The target is a TIGR01244 family protein from Sphingomonadales, possibly a single domain of it. Its binding site consists mostly of loops, including the amino terminus, with some strand and helix residues alongside. The binder is a 117-residue nanobody, numbered sequentially along its chain.

Target sequence: MTICKHLSPNLAVRPQLGPAEIGELAAQGFKGIINARPDDEEPGQPKSSELEAEANRHGLAYTHIPVIPGQATPDDGIRFAEALRQCDGKVISFCRSGARAASLWELAGKPQ

Starting nanobody: EVQLVESGGGLVQPGGSLRLSCAASGGTFSDSPMGWFRQAPGKEREFVAAILVSLDVTAYADSVKGRFTISADNSKNTAYLQMNSLKPEDTAVYYCAKRRYGGTDDWGQGTLVTVSS

A model of the two together, with the target as the first chain:
């Protein structure tokens, strides 16, 4: 069951993803992943380093912009915009629920 | 780890309505997708509807669009499937599912819906 929210033609946001899903995202044409979730927010949460290693195995760009809920900064938005610009194609971003990832997109000025 | 209990199935005439419920309990709760699948006799299990409450997104199979509505009550950890204008081809065992990290789904035991005159 795959469900995400498309914020632009080149950006979707979703809840936490696992390593096994990264190959599926690559097959769907995604070129990059932005993880907005700090490590260790809950038991069983995949570590960013594990997800990054799997993304690299599939040739996906990977950026970790950890945001504590309600505490995104303008610098986080700048990093988000830069990560999007560096990907020539579709990007998927996530946190626990997807809401922080959507907030970073808004702080970045809603880039395409 | 998450336990899903479906209810609301039964026998209904064509054109009728049913409302299915899926109560989730146990395990660590997260803001993950919840959904409904169905399996008719002799057929593979097929997607019906899904909801992602945190982002206010729903998705439906083409065969049920306009007739079925998925919703959720986060305070009760319950998803609902309102099924209107039921047809004989909607006859199936309906399963609730909740996505775990890494692509594994938790499944309920299923509730039978029979649409027959």
């Amino acid at each position: 069951m795959t469900i995400c929210k498309h914020l632009s033609p080149n950006l979707a946001v979703r809840p936490q993803l696992g390593p096994a899903e990264i190959g599926e995202l690559a097959a769907q044409g995604f070129k990059g992943i932005i993880n907005a979730r700090p490590d260790d927010e809950e038991p069983g949460q995949p570590k960013s380093s594990e997800l990054e290693a799997e993304a690299n195995r599939h040739g996906l760009a990977y950026t970790h912009i950890p945001v504590i809920p309600g505490q995104a900064t303008p610098d986080d938005g700048i990093r988000f915009a830069e990560a999007l610009r560096q990907c020539d194609g579709k990007v998927i971003s996530f946190c626990r629920s997807g809401a922080r990832a959507a907030s970073l997109w808004e702080l970045a000025g809603k880039p395409q | 780890e998450v336990q899903l209990v479906e209810s609301g199935g039964g026998l209904v005439q064509p054109g009728g309505s049913l409302r299915l419920s899926c109560a989730a309990s146990g395990g660590t709760f997260s803001d993950s997708p919840m959904g409904w699948f169905r399996q008719a006799p002799g057929k593979e299990r097929e997607f019906v509807a899904a909801i992602l409450v945190s982002l206010d997104v729903t998705a439906y199979a083409d065969s049920v669009k306009g007739r079925f509505t998925i919703s959720a009550d986060n305070s009760k950890n319950t998803a609902y499937l309102q099924m209107n204008s039921l047809k004989p081809e909607d006859t199936a065992v309906y399963y609730c599912a909740k996505r775990r990290y890494g692509g594994t789904d938790d499944w309920g035991q299923g509730t039978l819906v029979t649409v027959s005159s």

All structures and effects on binding here are computed predictions, not measurements. Each design edits the incumbent, the best nanobody so far.

Problem: Design 1 makes Tyr101Trp and Gly102Asp in the CDR3 loop. Tyr101 hydrogen-bonds to target Arg37 and Glu42 and lies against Gln16 and Gly44 through Pro46; Gly102 grazes target Gly18, Ala20 and Glu21. Is predicted binding better, worse or the same?

Solution: Better, and both edits carry forward. Trp101 keeps contact with target Gln16 and Glu42, while Asp102 forms a backbone-to-backbone hydrogen bond with target Ala20. Binder Thr28 also bonds to target Arg96. These gains may outweigh the lost tyrosine bonds, though neither edit is isolated.

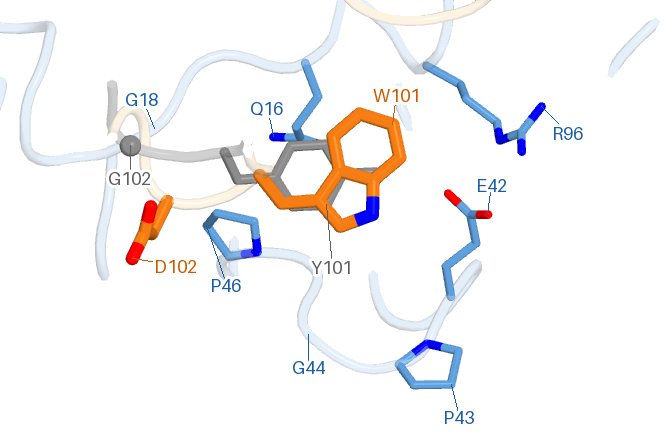
Tyr101Trp and Gly102Asp near target Gln16, Gly18 and Glu42, with old side chains gray, new ones orange and target residues blue. Here and below, any dashes link polar atoms that lie close in one sampled model; the discussion ignores those that don't recur across predictions.

Problem: Design 2 makes Thr104Tyr at a CDR3 position without steady target contact. What is the predicted impact on binding strength?

Solution: It is essentially unaffected, so the incumbent stays. Tyrosine finds no lasting partner either, which probably explains why its extra bulk matters little.

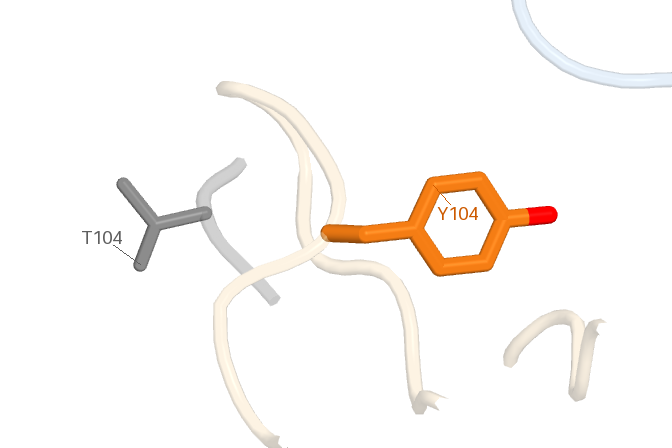
Thr104Tyr, with the old binder laid onto the new pose and no target residue close enough to draw.

Problem: Design 3 combines Ile51Val, Ser54Tyr and Val57Phe in CDR2 with Lys98Leu in CDR3. Ser54 hydrogen-bonds to the target's Ser97 backbone, Val57 rests on target Ile3 and Lys5, and Ile51 and Lys98 skim target Ile3 and Met1, respectively. Would predicted binding remain the same?

Solution: No, it would decrease, and the edits are dropped. Tyr54 lacks the hydrogen bond, Phe57 trades target Ile3 for Cys4, and packing around target Met1 thins. Any of these could contribute.

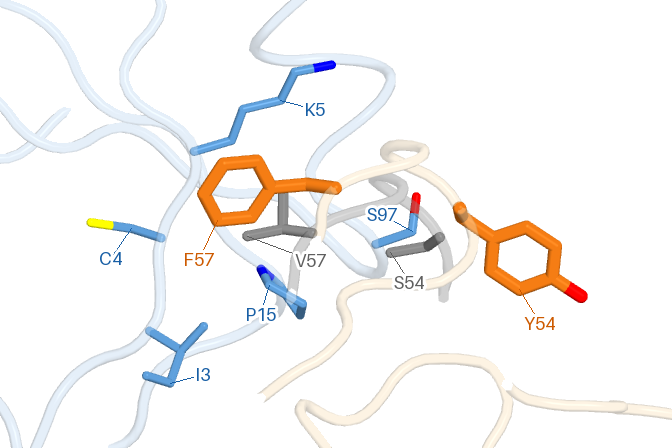
Val57Phe and Ser54Tyr near target Ile3, Cys4, Lys5 and Ser97.

Problem: Design 4 pairs Leu52Phe in CDR2 with Gly103Pro in CDR3. Leu52 nestles against target Ile3 and Pro15; Gly103 brushes target Gly18, Ala20 and Glu21. Is the pair positive, negative or null for predicted affinity?

Solution: Strongly negative, most likely, and the incumbent stays. No reliable complex emerges, so new contacts are unknown. Phenylalanine may crowd leucine's space, or proline may restrict the loop's backbone.

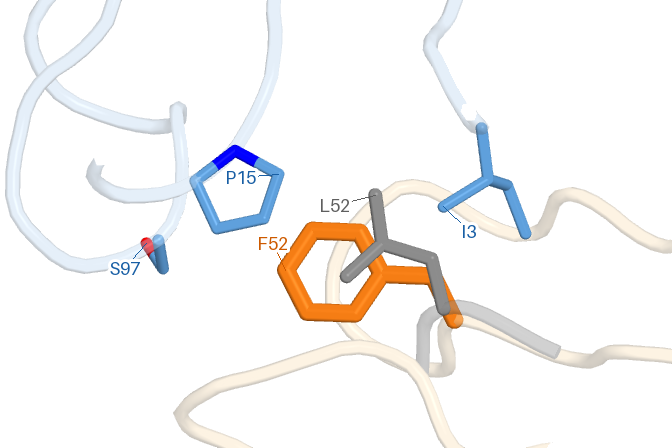
Leu52Phe beside target Ile3, Pro15 and Ser97.

Problem: Design 5 makes Asp105Leu in CDR3, where the aspartate only grazes target Met1. Is modelled binding better, worse or the same?

Solution: About the same, so the edit is not kept. Leucine could suit a nonpolar methionine, but it too only grazes target Met1, apparently too lightly to help here.

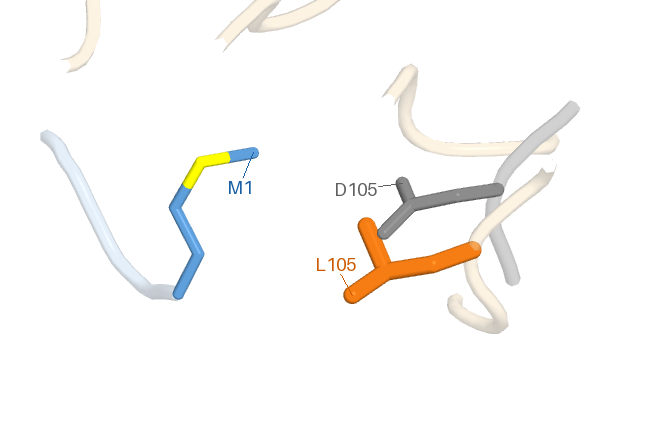
Asp105Leu beside target Met1.

Problem: Design 6 spans all three binding loops with Pro33Ile, Leu55His, Thr58Trp and Ala97Leu. Pro33 contacts target Met1 and Ile3, and Leu55 contacts target Lys5, Val13, Arg14 and Gly98. Thr58 skims target Ile3, and Ala97 target Met1. What happens to predicted binding strength?

Solution: It decreases sharply, and the incumbent stays. The nanobody cannot be placed with confidence. Disrupted nonpolar packing is plausible, but no single edit can be blamed.

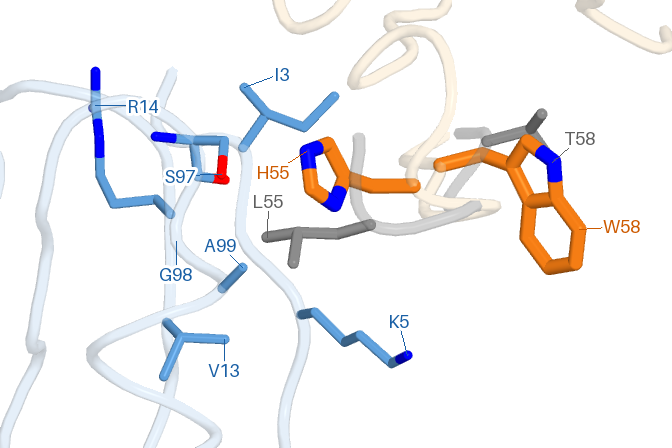
Leu55His and Thr58Trp near target Ile3, Lys5, Val13 and Arg14.

Problem: Design 7 makes Ala50Ile in CDR2 and Arg99Asn in CDR3. Both original residues touch target Met1; Arg99 also bonds to its backbone and forms a salt bridge with target Glu21, but sits near the positively charged target Arg14. Would computed binding remain the same?

Solution: Yes, roughly, and neither edit is kept. Asn99 gives up both bonds, while Ile50 reaches target Ile3 and binder Asp105 takes over bonding to the Met1 backbone. These gains and reduced charge repulsion may balance the loss.

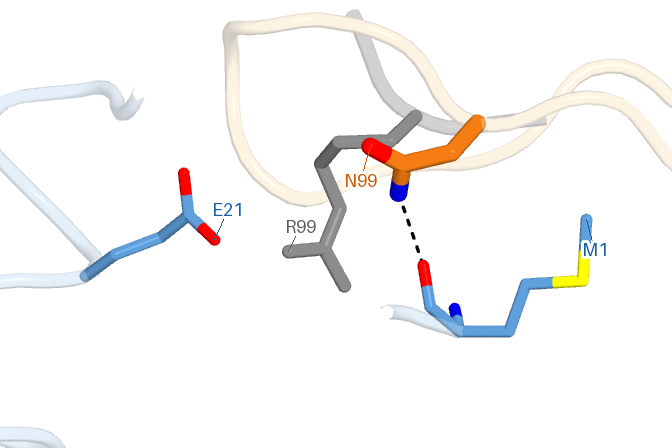
Arg99Asn near target Met1 and Glu21.

Problem: Design 8 joins Thr28Asn in CDR1 with Leu52Phe. Thr28 hydrogen-bonds to target Arg96, and Leu52 sits against target Ile3 and Pro15. Is this positive, negative or null for predicted affinity?

Solution: Strongly negative, most likely, with no dependable binding arrangement, so the incumbent stays. Leu52Phe is shared with design 4, which suggests that the rigid aromatic ring fits poorly, although it is never tested alone.

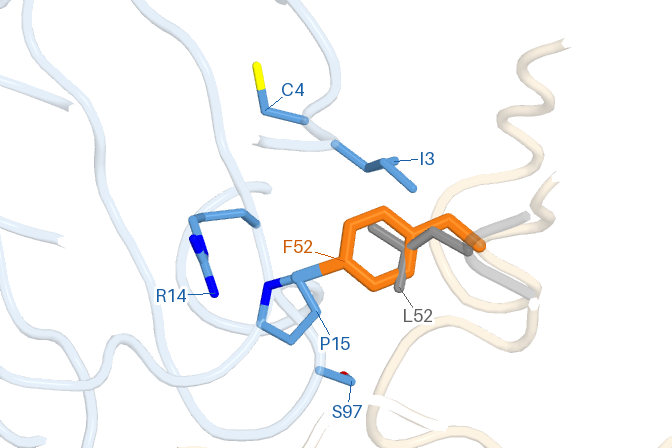
Leu52Phe among target Ile3, Cys4, Arg14 and Pro15.

Problem: Design 9 makes Ser32Asp, Ser54Ala, Trp101Tyr and Thr104Ser. Ser32 in CDR1 brushes target Pro15, Ser54 bonds to target Ser97, Trp101 lies on target Gln16 and Glu42, and Thr104 has no steady partner. Is predicted binding better, worse or the same?

Solution: About the same, and the incumbent stays. Asp32 forms a salt bridge with target Arg96, and Tyr101 hydrogen-bonds to target Glu42 and Arg96. Losing the hydrogen bonds from binder positions 54 and 28 may cancel these gains.

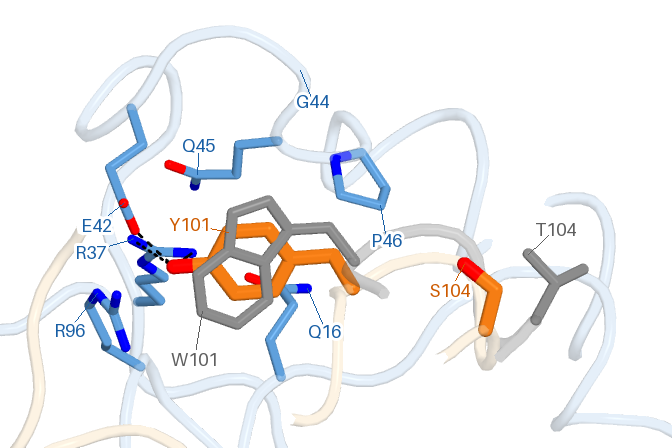
Trp101Tyr and Thr104Ser, with target Gln16, Glu42 and Arg96.

Problem: Design 10 makes Asp31Asn, Leu52Lys, Arg99Asn and Asp102Asn. Asp31 in CDR1 pairs with target Arg96, Leu52 contacts target Ile3 and Pro15, Arg99 engages target Met1 and Glu21, and Asp102 bonds to target Ala20. How does modelled binding strength respond?

Solution: It falls steeply, leaving no trustworthy complex, and the edits are dropped. Putting lysine's charge against a nonpolar patch is probably costly, but three other charges vanish at the same time.

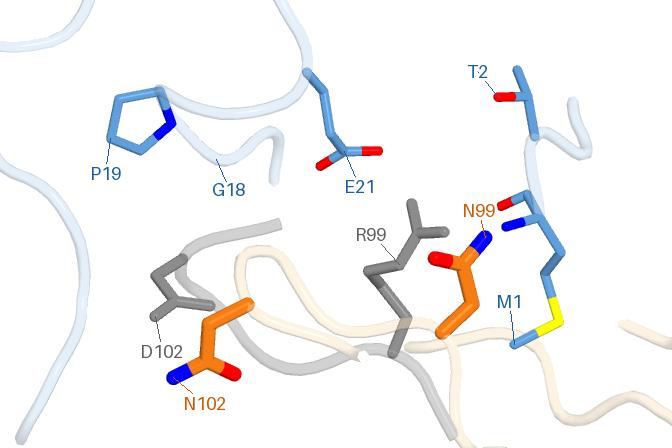
Arg99Asn and Asp102Asn laid onto the earlier design's pose, near target Met1, Gly18 and Glu21.

Problem: Design 11 makes Thr28Asp and Asp102Asn. Thr28 hydrogen-bonds to target Arg96, and the Asp102 backbone to target Ala20. With only these differences, would predicted binding remain the same?

Solution: No, it would decrease, so the incumbent stays. Asp28 gains a salt bridge with target Arg96, but Asn102 loses the backbone bond. That loss may be the cause, since a side chain can influence where its own backbone sits.

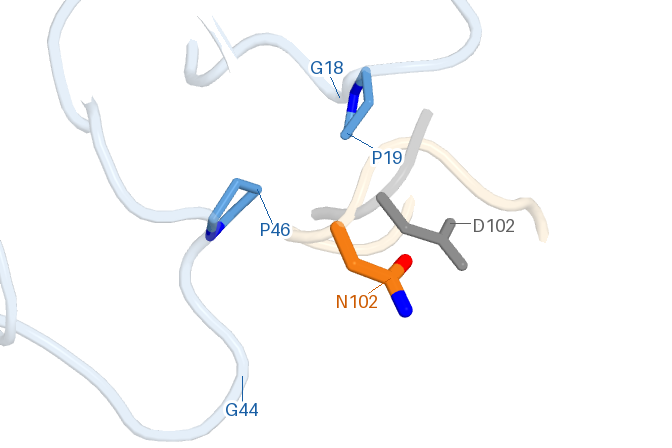
Asp102Asn near target Gly18, Gly44 and Pro46.

Problem: Design 12 makes Asp31Asn alone. Asp31 touches target Ser97 and forms a salt bridge with target Arg96. Is the edit positive, negative or null for computed affinity?

Solution: Negative, most likely, and it is dropped. Asn31 keeps target Ser97 but loses Arg96, as does the hydrogen bond from binder Thr28. Asparagine is similar in size but neutral, so charge appears to matter in this pose.

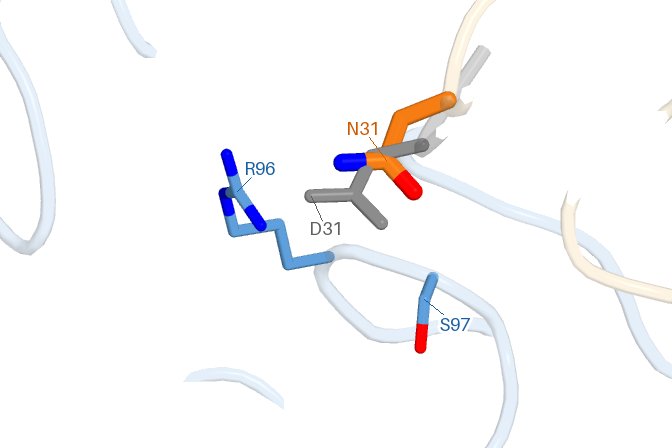
Asp31Asn beside target Arg96 and Ser97.

Problem: Design 13 makes Leu55His and Asp102Val. Leu55 rests on target Lys5, Val13, Arg14 and Gly98, while Asp102 bonds to target Ala20. Is predicted binding better, worse or the same?

Solution: Worse, and the incumbent stays. His55 bonds to the target's Ser97 backbone but leaves Val13. Val102 loses the bond to target Ala20, as Asn102 does, which again points toward aspartate without proving it responsible.

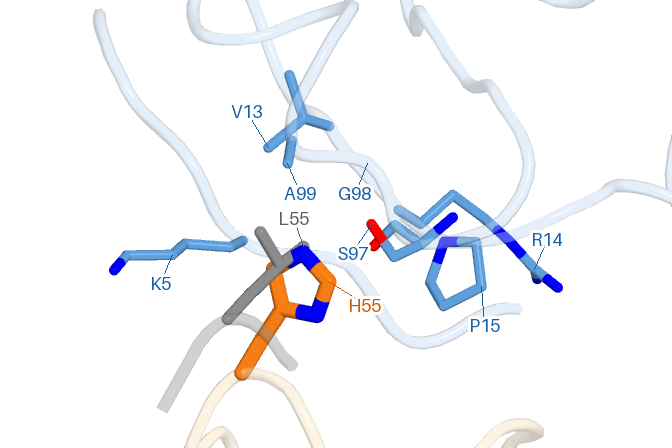
Leu55His near target Lys5, Val13, Arg14 and Ser97.

Problem: Design 14 makes Thr28Asn and Gly103Leu. Thr28 bonds to target Arg96, and Gly103 skims target Gly18, Ala20 and Glu21. What is the expected impact on binding strength?

Solution: Little or none, and neither edit is kept. Leu103 reaches target Gln16, perhaps offsetting hydrogen bonds lost at binder positions 28 and 54. Asn28 still touches target Arg96, and its tolerance here casts further suspicion on Leu52Phe in design 8.

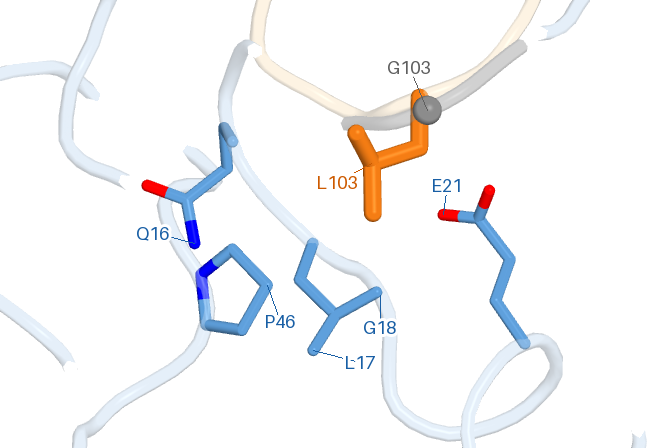
Gly103Leu near target Gln16, Gly18 and Glu21, with the old binder laid onto the new pose.

Problem: Design 15 makes Ser32Gly, Val53Tyr, Ser54Val and Thr104Tyr. Ser32 grazes target Pro15 and Ser54 bonds to target Ser97; Val53 and Thr104 lack steady partners. Would predicted binding remain the same?

Solution: No, it would increase, and all four edits carry forward. Val54 touches target Ser97 without the hydrogen bond, and the other three gain no contacts. Binder Trp101, however, now reaches target Gly18, Gln45 and Pro46, so the benefit may come indirectly from altered loop shapes.

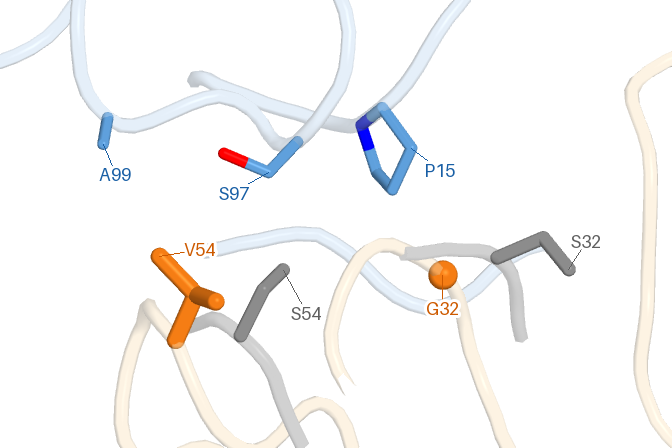
Ser54Val and Ser32Gly near target Pro15, Ser97 and Ala99.

Problem: Design 16 makes Asp105Leu on the new incumbent, where Asp105 has no steady target contact. Is it positive, negative or null for predicted affinity?

Solution: Strongly positive, most likely, and it is kept. Leu105 only brushes target Met1, but the pose shifts: binder Phe37 and Ala50 pack against Met1 and binder Pro33 meets target Arg14, while binder Asp31 loses its salt bridge. The gain probably reflects this repositioning. The same edit is neutral in design 5, so its value depends on the surrounding sequence.

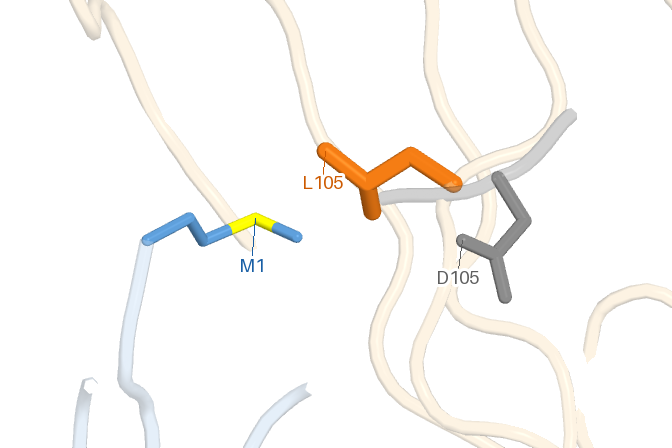
Asp105Leu beside target Met1, with the old binder laid onto the new pose.

Design 16 is the best overall, with a confidently modelled interface and far better predicted binding than the start. It carries Ser32Gly, Val53Tyr, Ser54Val, Tyr101Trp, Gly102Asp, Thr104Tyr and Asp105Leu.

Final nanobody: EVQLVESGGGLVQPGGSLRLSCAASGGTFSDGPMGWFRQAPGKEREFVAAILYVLDVTAYADSVKGRFTISADNSKNTAYLQMNSLKPEDTAVYYCAKRRWDGYLDWGQGTLVTVSS

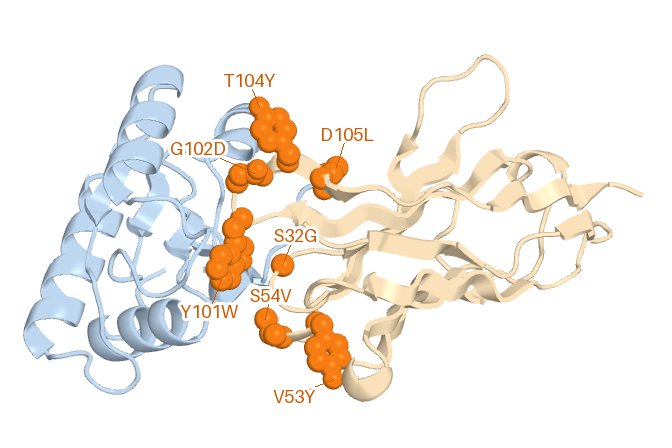
The whole final complex, with the target pale blue, the binder pale orange and side chains that differ from the start as orange spheres.

The predictions favor a nonpolar binder surface over target Met1, Ile3 and Val13 through Pro15, supplied by Pro33, framework Phe37 and Phe47, and CDR2 Ala50, Leu52, Leu55 and Val57. Leucine looks safest at 52 and 55: every design with phenylalanine or lysine at 52, or histidine at 55, fares worse, though always alongside other edits.

In CDR3, they favor an aromatic residue at 101 against target Gln16 and Glu42, and aspartate rather than asparagine or valine at 102, with its backbone bonded to target Ala20. Binder Arg99 pairs with target Glu21 and Glu24, although its loss is tolerated alongside Ala50Ile. Other preferences depend on context: neutralizing binder Asp31 is best avoided while it pairs with target Arg96, and Leu105 helps only once the edits of design 15 are in place.